# Editing a nanobody against an AP2-like integrase domain

The target was an AP2-like integrase N-terminal domain-containing protein from Eubacteriales, and the sequence used may be just one domain of it. The binder was a 121-residue nanobody.

Target sequence: MVYKDSKNGKYRGCFSAGGKRVKLKYWNTPEEAFTEYKTVKEKIIKEYAERYRGQIDEKVYNAMMEWEIEITD

Starting nanobody: QVQLVESGGGLVQAGGSLRLSCAASGFTSNIIAIRWYRQAPGKEREWVAAIEIKNGGTYYADSVKGRFTISRDNAKNTVYLQMNSLKPEDTAVYYCNVISLGFDITLREYWGQGTQVTVSA

Folding the sequences together gives this model.
Amino acid sequence: MVYKDSKNGKYRGCFSAGGKRVKLKYWNTPEEAFTEYKTVKEKIIKEYAERYRGQIDEKVYNAMMEWEIEITD
Amino acid sequence: QVQLVESGGGLVQAGGSLRLSCAASGFTSNIIAIRWYRQAPGKEREWVAAIEIKNGGTYYADSVKGRFTISRDNAKNTVYLQMNSLKPEDTAVYYCNVISLGFDITLREYWGQGTQVTVSA
Repeated sequence: MVYKDSKNGKYRGCFSAGGKRVKLKYWNTPEEAFTEYKTVKEKIIKEYAERYRGQIDEKVYNAMMEWEIEITD
Repeated sequence: QVQLVESGGGLVQAGGSLRLSCAASGFTSNIIAIRWYRQAPGKEREWVAAIEIKNGGTYYADSVKGRFTISRDNAKNTVYLQMNSLKPEDTAVYYCNVISLGFDITLREYWGQGTQVTVSA
């Protein structure tokens, strides 16, 4: 998700992947932070889809490869 | 709390119809697909049908194609299985199944308790 840092007033994307916390760059607007968040998270989802290949059915694999991160208001 | 609640099972004569519902609630993560499985007495659980949430794609096991239709209420995470032209061979406990993509990019699978469908000759 995109968060506002209370100390600097800037925005960043944060999420977890594989038990590790991922903290992205600071941006002046939430829209800029979301653009980075979407790009990075979609890339990681595709990497995980490849790790699961052979363990999940093809339809689930394709859904992950085509996944589009959406902004939640 | 994540919940899957199946309903709509019952006893029906061969050639009849039933409509199963699966209400999925408490999901804060992204649902990839909602699926139906069934298990007849003495048999392994088998896949029946699936709907992909993002694209609406529907898929069926060969044994039910043309007779069963999976659909979704877009306003809710509720999925239906319309079962027509029922045969005694369709007798089973029907399970709703959800596969979701957690915010931590972990695949998670959830099962309902099942609903009994009995088709009499």

The site centered on the target's helices, including I44, I45, Y48, V60 and M64, with a strand at S16 and loop residues such as D57 and W67 around them. Numbering runs sequentially along each chain, without an antibody scheme.

Every structure and outcome here was computed, and none was measured. A script chose the edits, all in the nanobody, and each mutant was compared with the parent sequence, meaning the best design up to that point.

## 1. Y59R and I99T

The first mutant changed Y to R at position 59 in CDR2 and I to T at position 99 in CDR3. Y59 had rested against target K59, and I99 against target V60.

In this model, the pair left the binder worse at binding, and the parent sequence stayed. No reliable pose emerged. Arginine beside a lysine may have been repelled, and threonine offered valine less nonpolar surface.

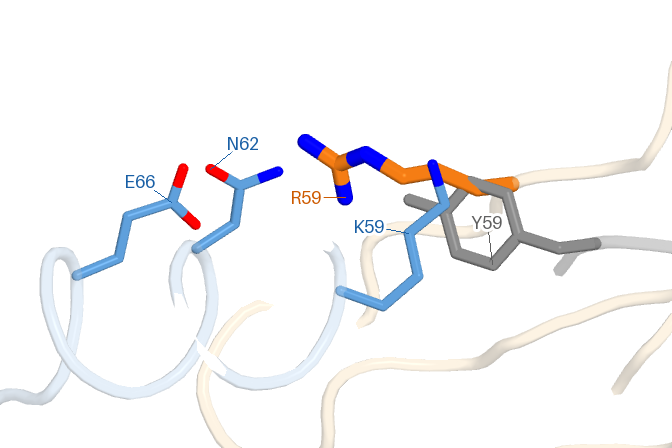
Y59R near target K59, N62 and E66, with the old side chain gray, the new one orange and target residues blue, as in every close-up. Each close-up shows one of several predicted models, with close polar atoms joined by dashes; the text follows the consensus of the predictions, so the two can differ.

## 2. I31R and I32L

In CDR1, I became R at position 31 and I became L at position 32. I31 had only grazed target W67, while I32 packed against it.

Given these edits, the mutant was expected to fall far short of the parent sequence. It could not be placed with confidence, so the cause was unclear: either the added charge or the altered branching could have disturbed the loop.

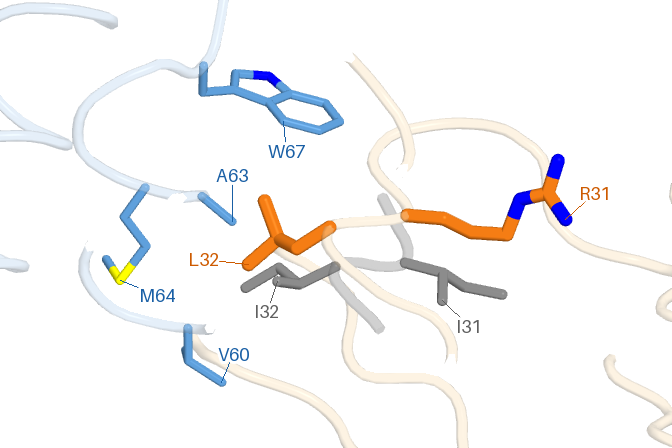
I31R and I32L with target V60, A63, M64 and W67.

## 3. R35Y and Y59W

This mutant changed R to Y at position 35 in CDR1 and Y to W at position 59. R35 had formed a salt bridge with target D57, and Y59 lay against target K59.

The pair appeared to improve predicted binding, and both edits entered the parent sequence. Y35 hydrogen-bonded to target D57 and packed against it, while W59 kept the lysine contact. Binder A50, E52 and F103 picked up target K59, A63 and D73, respectively, though binder L107 lost target Y52. Aromatic rings can lie flat along lysine's carbon chain, which may have suited this patch, but neither edit was tested alone.

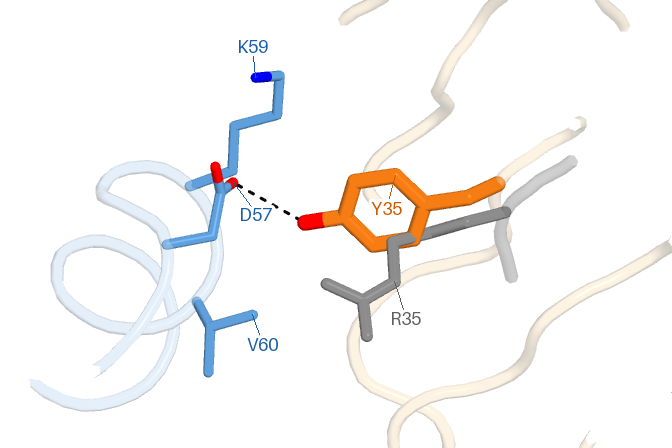
R35Y with target D57, K59 and V60.

## 4. I32H and I105K

Next came I to H at position 32 and I to K at position 105 in CDR3. I32 had touched target V60 and W67, and I105 sat among target K41, I44, I45 and Y48.

The prediction was that these edits hurt binding badly, so they were dropped. The model found no convincing pose. Both put polar groups against largely hydrophobic surfaces, and burying a lysine would probably be especially costly.

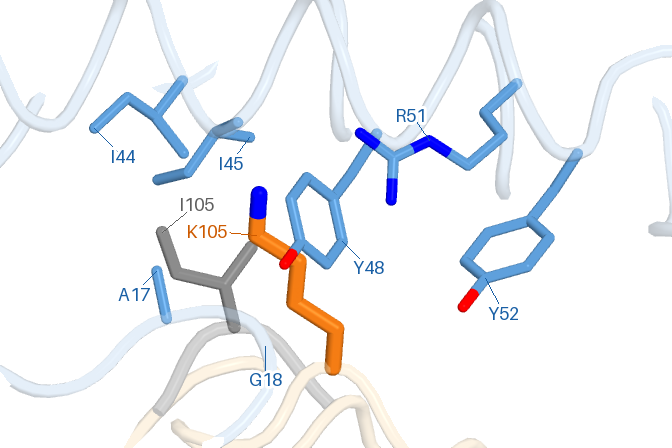
I105K, laid onto the earlier design's pose, with target I44, I45, Y48 and Y52.

## 5. G57R and L107I

Here G became R at position 57 in CDR2, and L became I at position 107 in CDR3. G57 had no lasting contact, while L107 lay on target I56, V60 and M64.

With both edits present, predicted binding was enhanced, and this became the parent sequence. R57 formed a salt bridge with target E66, and I107 traded target V60 for Y52. Binder Y35 spread onto target K59 and V60, while binder F103 lost target K41 and D73. Binder E52 now sat near target E66, a repulsion that the arginine may have offset.

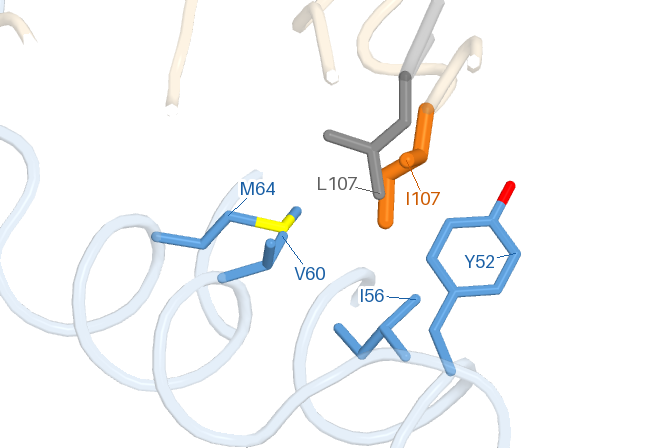
L107I with target Y52, I56, V60 and M64.

## 6. K54R and D104I

The edits were K to R at position 54 in CDR2 and D to I at position 104 in CDR3. K54 had packed on target W67 and paired with target E70. D104 touched target S16 and shared a backbone hydrogen bond with target G18.

The computed effect on binding was strongly unfavorable, and neither edit was kept. R54 actually gained a salt bridge to target D73 and a hydrogen bond to the target's E68 backbone. However, I104 merely brushed the strand, and target Y48 shifted its contact from binder I105 to I107. A loosened CDR3 may have outweighed the gains.

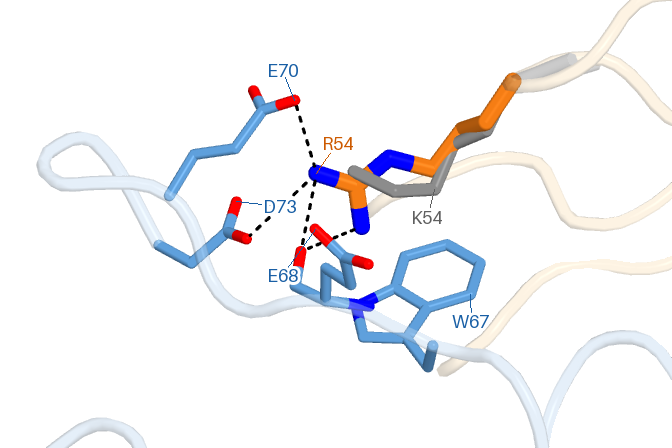
K54R with target W67, E68, E70 and D73.

## 7. K54V and I107M

This mutant changed K to V at position 54 and I to M at position 107. K54 had contacted target W67 and E70, and I107 rested on target Y52, I56 and M64.

In the model, the binder came out far worse at binding and was set aside. Its pose was uncertain. Valine cannot form a salt bridge, and flexible methionine may have fitted less snugly than isoleucine.

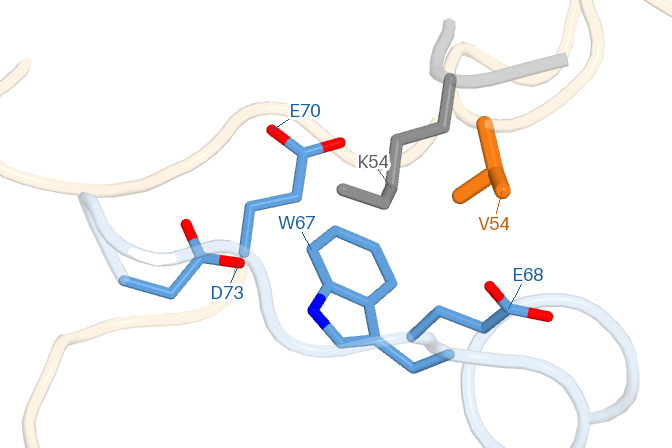
K54V, laid onto the earlier design's pose, with target W67, E68, E70 and D73.

## 8. Y35M and D104E

Y became M at position 35, and D became E at position 104. Y35 had hydrogen-bonded to target D57 and covered target K59 and V60, while D104 met target S16 and G18.

This mutant was expected to trail the parent sequence by a wide margin. M35 kept only packing against target D57, though binder W47 reached target K59. E104 still touched target S16 but bonded to the backbone of G19 instead of G18. Losing the tyrosine's ring and hydroxyl was a plausible cost, as was the shifted bond.

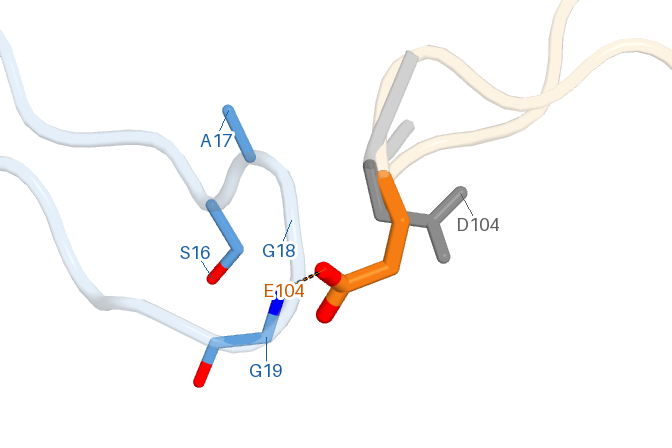
D104E with target S16, A17, G18 and G19.

## 9. I99R and T106S

Within CDR3, I became R at position 99 and T became S at position 106. I99 had packed on target V60, and T106 just reached target Y52.

The edits were predicted to impair binding and were not carried forward. R99 still touched target V60, while S106 made no consistent contact. Target V60 lost binder Y35 and gained I107, and binder W47 met target K59. A charged side chain may have been a poorer neighbor for that valine.

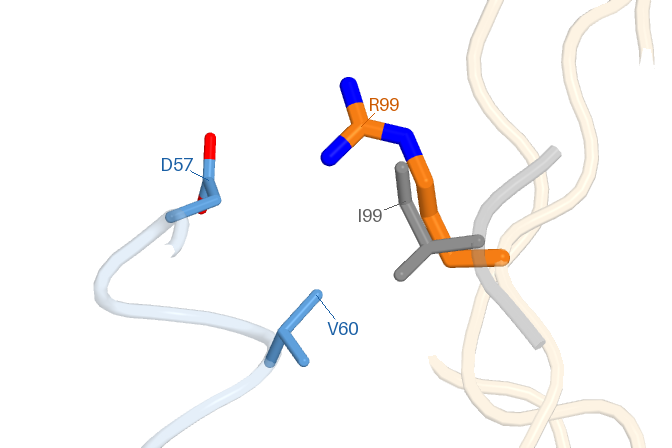
I99R with target D57 and V60.

## 10. R57K and D104G

This mutant changed R to K at position 57 and D to G at position 104. R57 had paired with target E66, and D104 lay along target S16 and G18.

The pair seemed to hurt modelled binding greatly, so the parent sequence stood. K57 retained the charge but lost the salt bridge, perhaps because lysine has less reach. G104 kept the backbone bond to target G18 but lost S16, and may have made the loop too flexible.

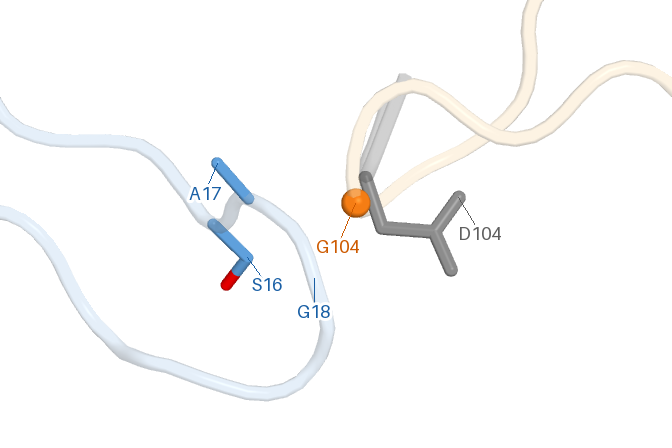
D104G with target S16, A17 and G18.

## 11. R57S and I105G

R became S at position 57, and I became G at position 105. R57 had bridged to target E66, while I105 nestled among target F15, K41, I44, I45 and Y48.

With these edits, predicted binding was greatly diminished, and the mutant was discarded. No dependable pose was found. Earlier designs had docked without that salt bridge, so emptying the hydrophobic pocket seemed the likelier cause.

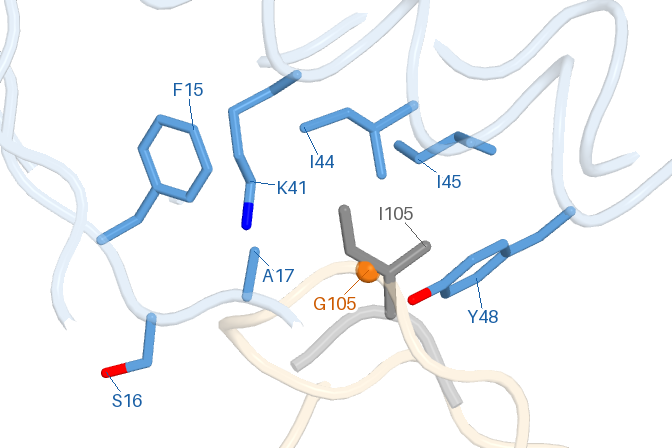
I105G with target F15, K41, I44, I45 and Y48.

## 12. I32L and K54R

The edits were I to L at position 32 and K to R at position 54. I32 had touched target V60, M64 and W67, and K54 contacted target W67 and E70.

Their computed effect on binding was unfavorable, leaving the parent sequence in place. L32 held target W67 but exchanged V60 and M64 for A63. R54 again reached target E68 and D73, and binder N55 and F103 gained contacts. Meanwhile, binder L101 lost target W67, and binder E52 lost target A63. The extra polar contacts may not have repaid the disturbed packing.

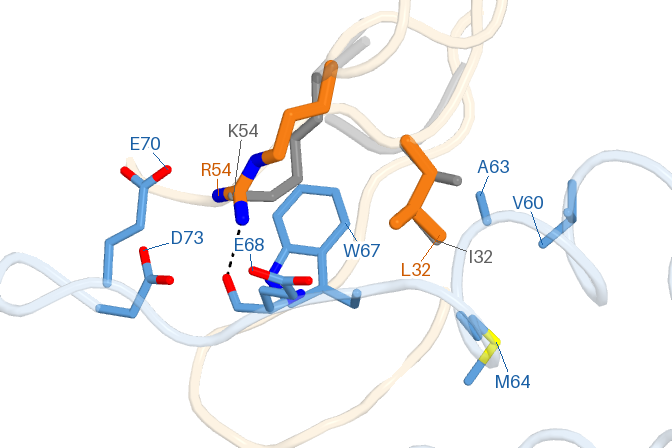
I32L and K54R with target V60, A63, M64, W67, E70 and D73.

## 13. L101N and I105V

In CDR3, L became N at position 101 and I became V at position 105. L101 had spanned target I45 and W67, and I105 occupied the pocket lined by target I44, I45 and Y48.

The model rated this mutant far worse at binding, and it went no further. It gave no trustworthy pose. Asparagine put a polar amide between hydrophobic partners, probably a harsher change than shortening isoleucine by one carbon.

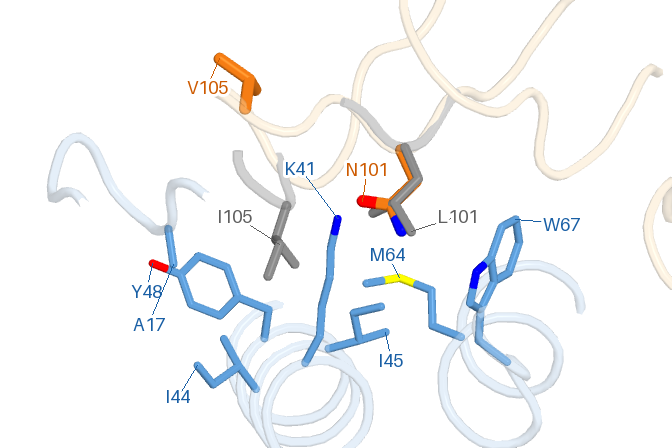
L101N and I105V, laid onto the earlier design's pose, with target I44, I45, Y48 and W67.

## 14. I105V and T106V

This mutant changed I to V at position 105 and T to V at position 106. I105 had contacted target F15, K41, I44, I45 and Y48, while T106 skimmed target Y52.

It was expected to surpass the parent sequence in binding, and replaced it. V105 kept target I44, I45 and Y48, giving up F15 and K41 and adding A17. Binder F103 regained its backbone hydrogen bond to target K41. V106 made no stable contact, so any contribution was probably through loop shape. Valine's acceptance at 105 also pointed to L101N as the previous mutant's main problem.

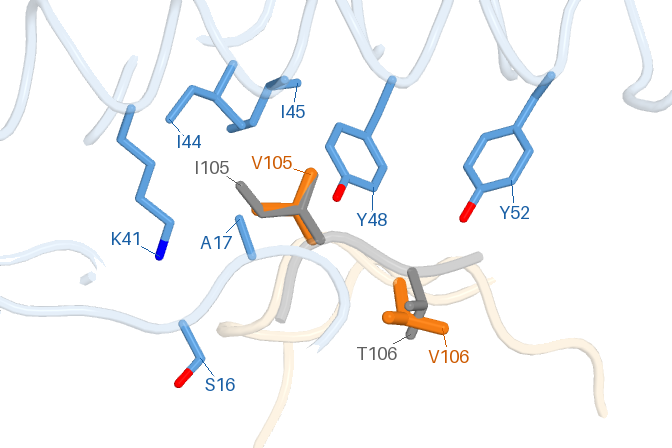
I105V and T106V with target A17, K41, I44, I45, Y48 and Y52.

## 15. Y35Q and V105D

Y became Q at position 35, and V became D at position 105. Y35 had covered target D57, K59 and V60, and V105 sat against target A17, I44, I45 and Y48.

The pair appeared to impair predicted binding severely and was rejected. The complex had no well-defined pose. Aspartate would have to shed water to enter the hydrophobic pocket, and glutamine lacked tyrosine's broad packing face.

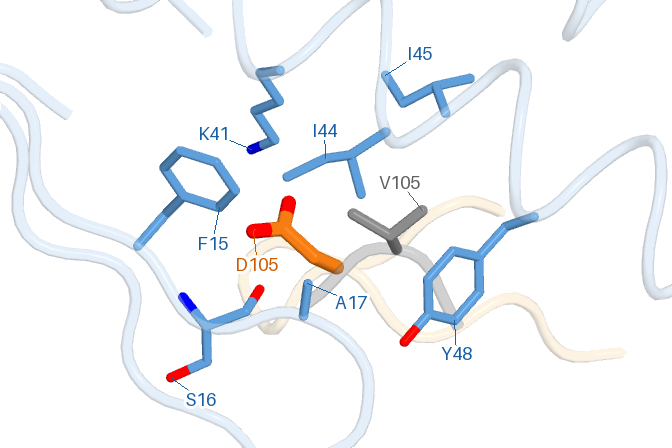
V105D, laid onto the earlier design's pose, with target A17, I44, I45 and Y48.

## 16. N30D and D104E

The edits were N to D at position 30 in CDR1 and D to E at position 104. N30 had leaned on target W67, and D104 met target S16 and G18.

These seemed to do serious harm to computed binding, and neither was retained. Both positions kept their contacts, and E104 added a bond to the target's G19 backbone. Binder Y35 lost target K59, and binder F103 lost its bond to target K41. Such modest changes did not explain the size of the drop.

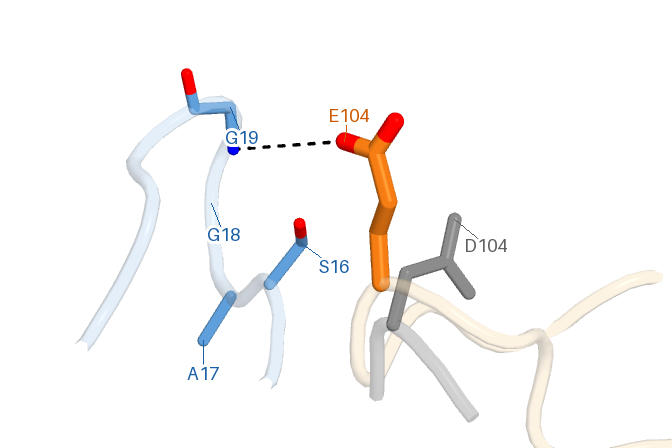
D104E with target S16, A17, G18 and G19.

## 17. I31Y and L101V

This mutant changed I to Y at position 31 and L to V at position 101. I31 had lightly touched target W67, while L101 packed against target I45 and W67.

With both present, modelled binding was sharply diminished, so the parent sequence remained. The pose could not be settled. Valine may have been too short to span leucine's partners, or tyrosine may have crowded CDR1.

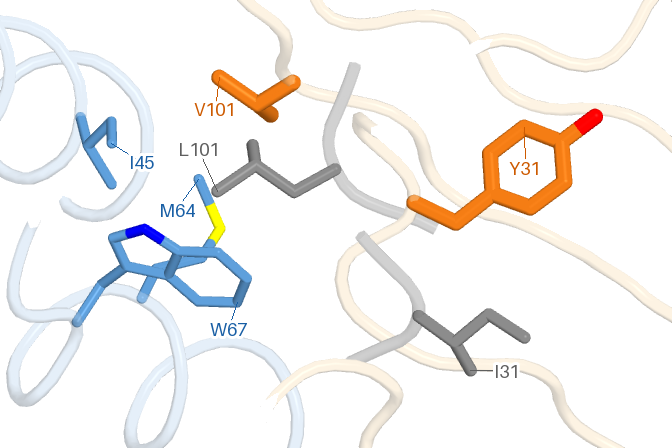
I31Y and L101V with target I45, M64 and W67.

## 18. Y35L and F103L

Leucine replaced Y at position 35 and F at position 103 in CDR3. Y35 had engaged target D57, K59 and V60. F103 packed on target D73 and bonded through its backbone to target K41.

The predicted effect on binding was very unfavorable, and the edits were dropped. No credible pose resulted. Leucine could not supply the tyrosine's hydrogen bond, and losing either ring may have weakened packing.

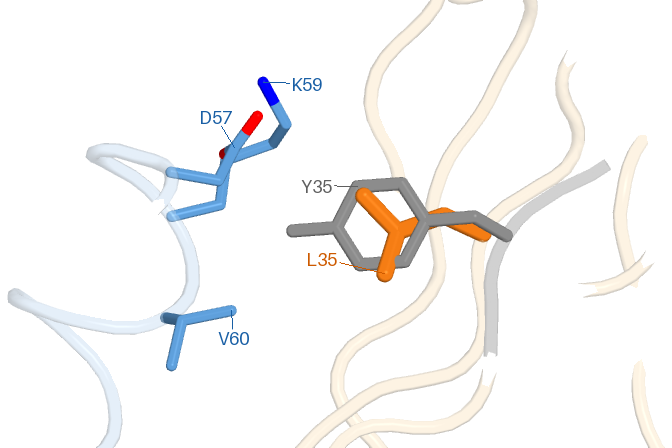
Y35L with target D57, K59 and V60.

## What this target wants from a binder

The best design was mutant 14, carrying R35Y, G57R, Y59W, I105V, T106V and L107I. It was predicted to bind far better than the start, with a confidently modelled interface.

Final nanobody: QVQLVESGGGLVQAGGSLRLSCAASGFTSNIIAIYWYRQAPGKEREWVAAIEIKNGRTWYADSVKGRFTISRDNAKNTVYLQMNSLKPEDTAVYYCNVISLGFDVVIREYWGQGTQVTVSA

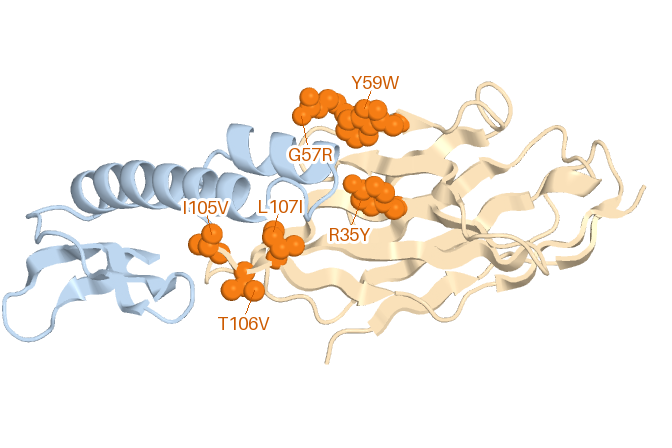
The final complex, with the target pale blue, the binder pale orange and side chains that differ from the start as orange spheres.

Because edits came in pairs, preferences at single positions remain inferences. The predictions favored an aliphatic core: binder L101 against target I45 and W67, valine or isoleucine at 105 against target I44, I45 and Y48, binder I107 against target Y52 and M64, and binder I32 and I99 against target V60.

Around that core, they favored binder Y35 bonding to target D57, binder W59 along target K59, and binder R57 pairing with target E66. They also favored keeping binder K54 on target W67, binder F103 by target K41 and D73, and binder D104 beside target S16 and G18.

The predictions argued against charged or polar side chains in the core, shrinking position 101 or putting glycine at 105. Even conservative swaps such as I32L, K54R and D104E appeared only in mutants predicted to bind worse, so neither similar chemistry nor an extra salt bridge was a safe guide.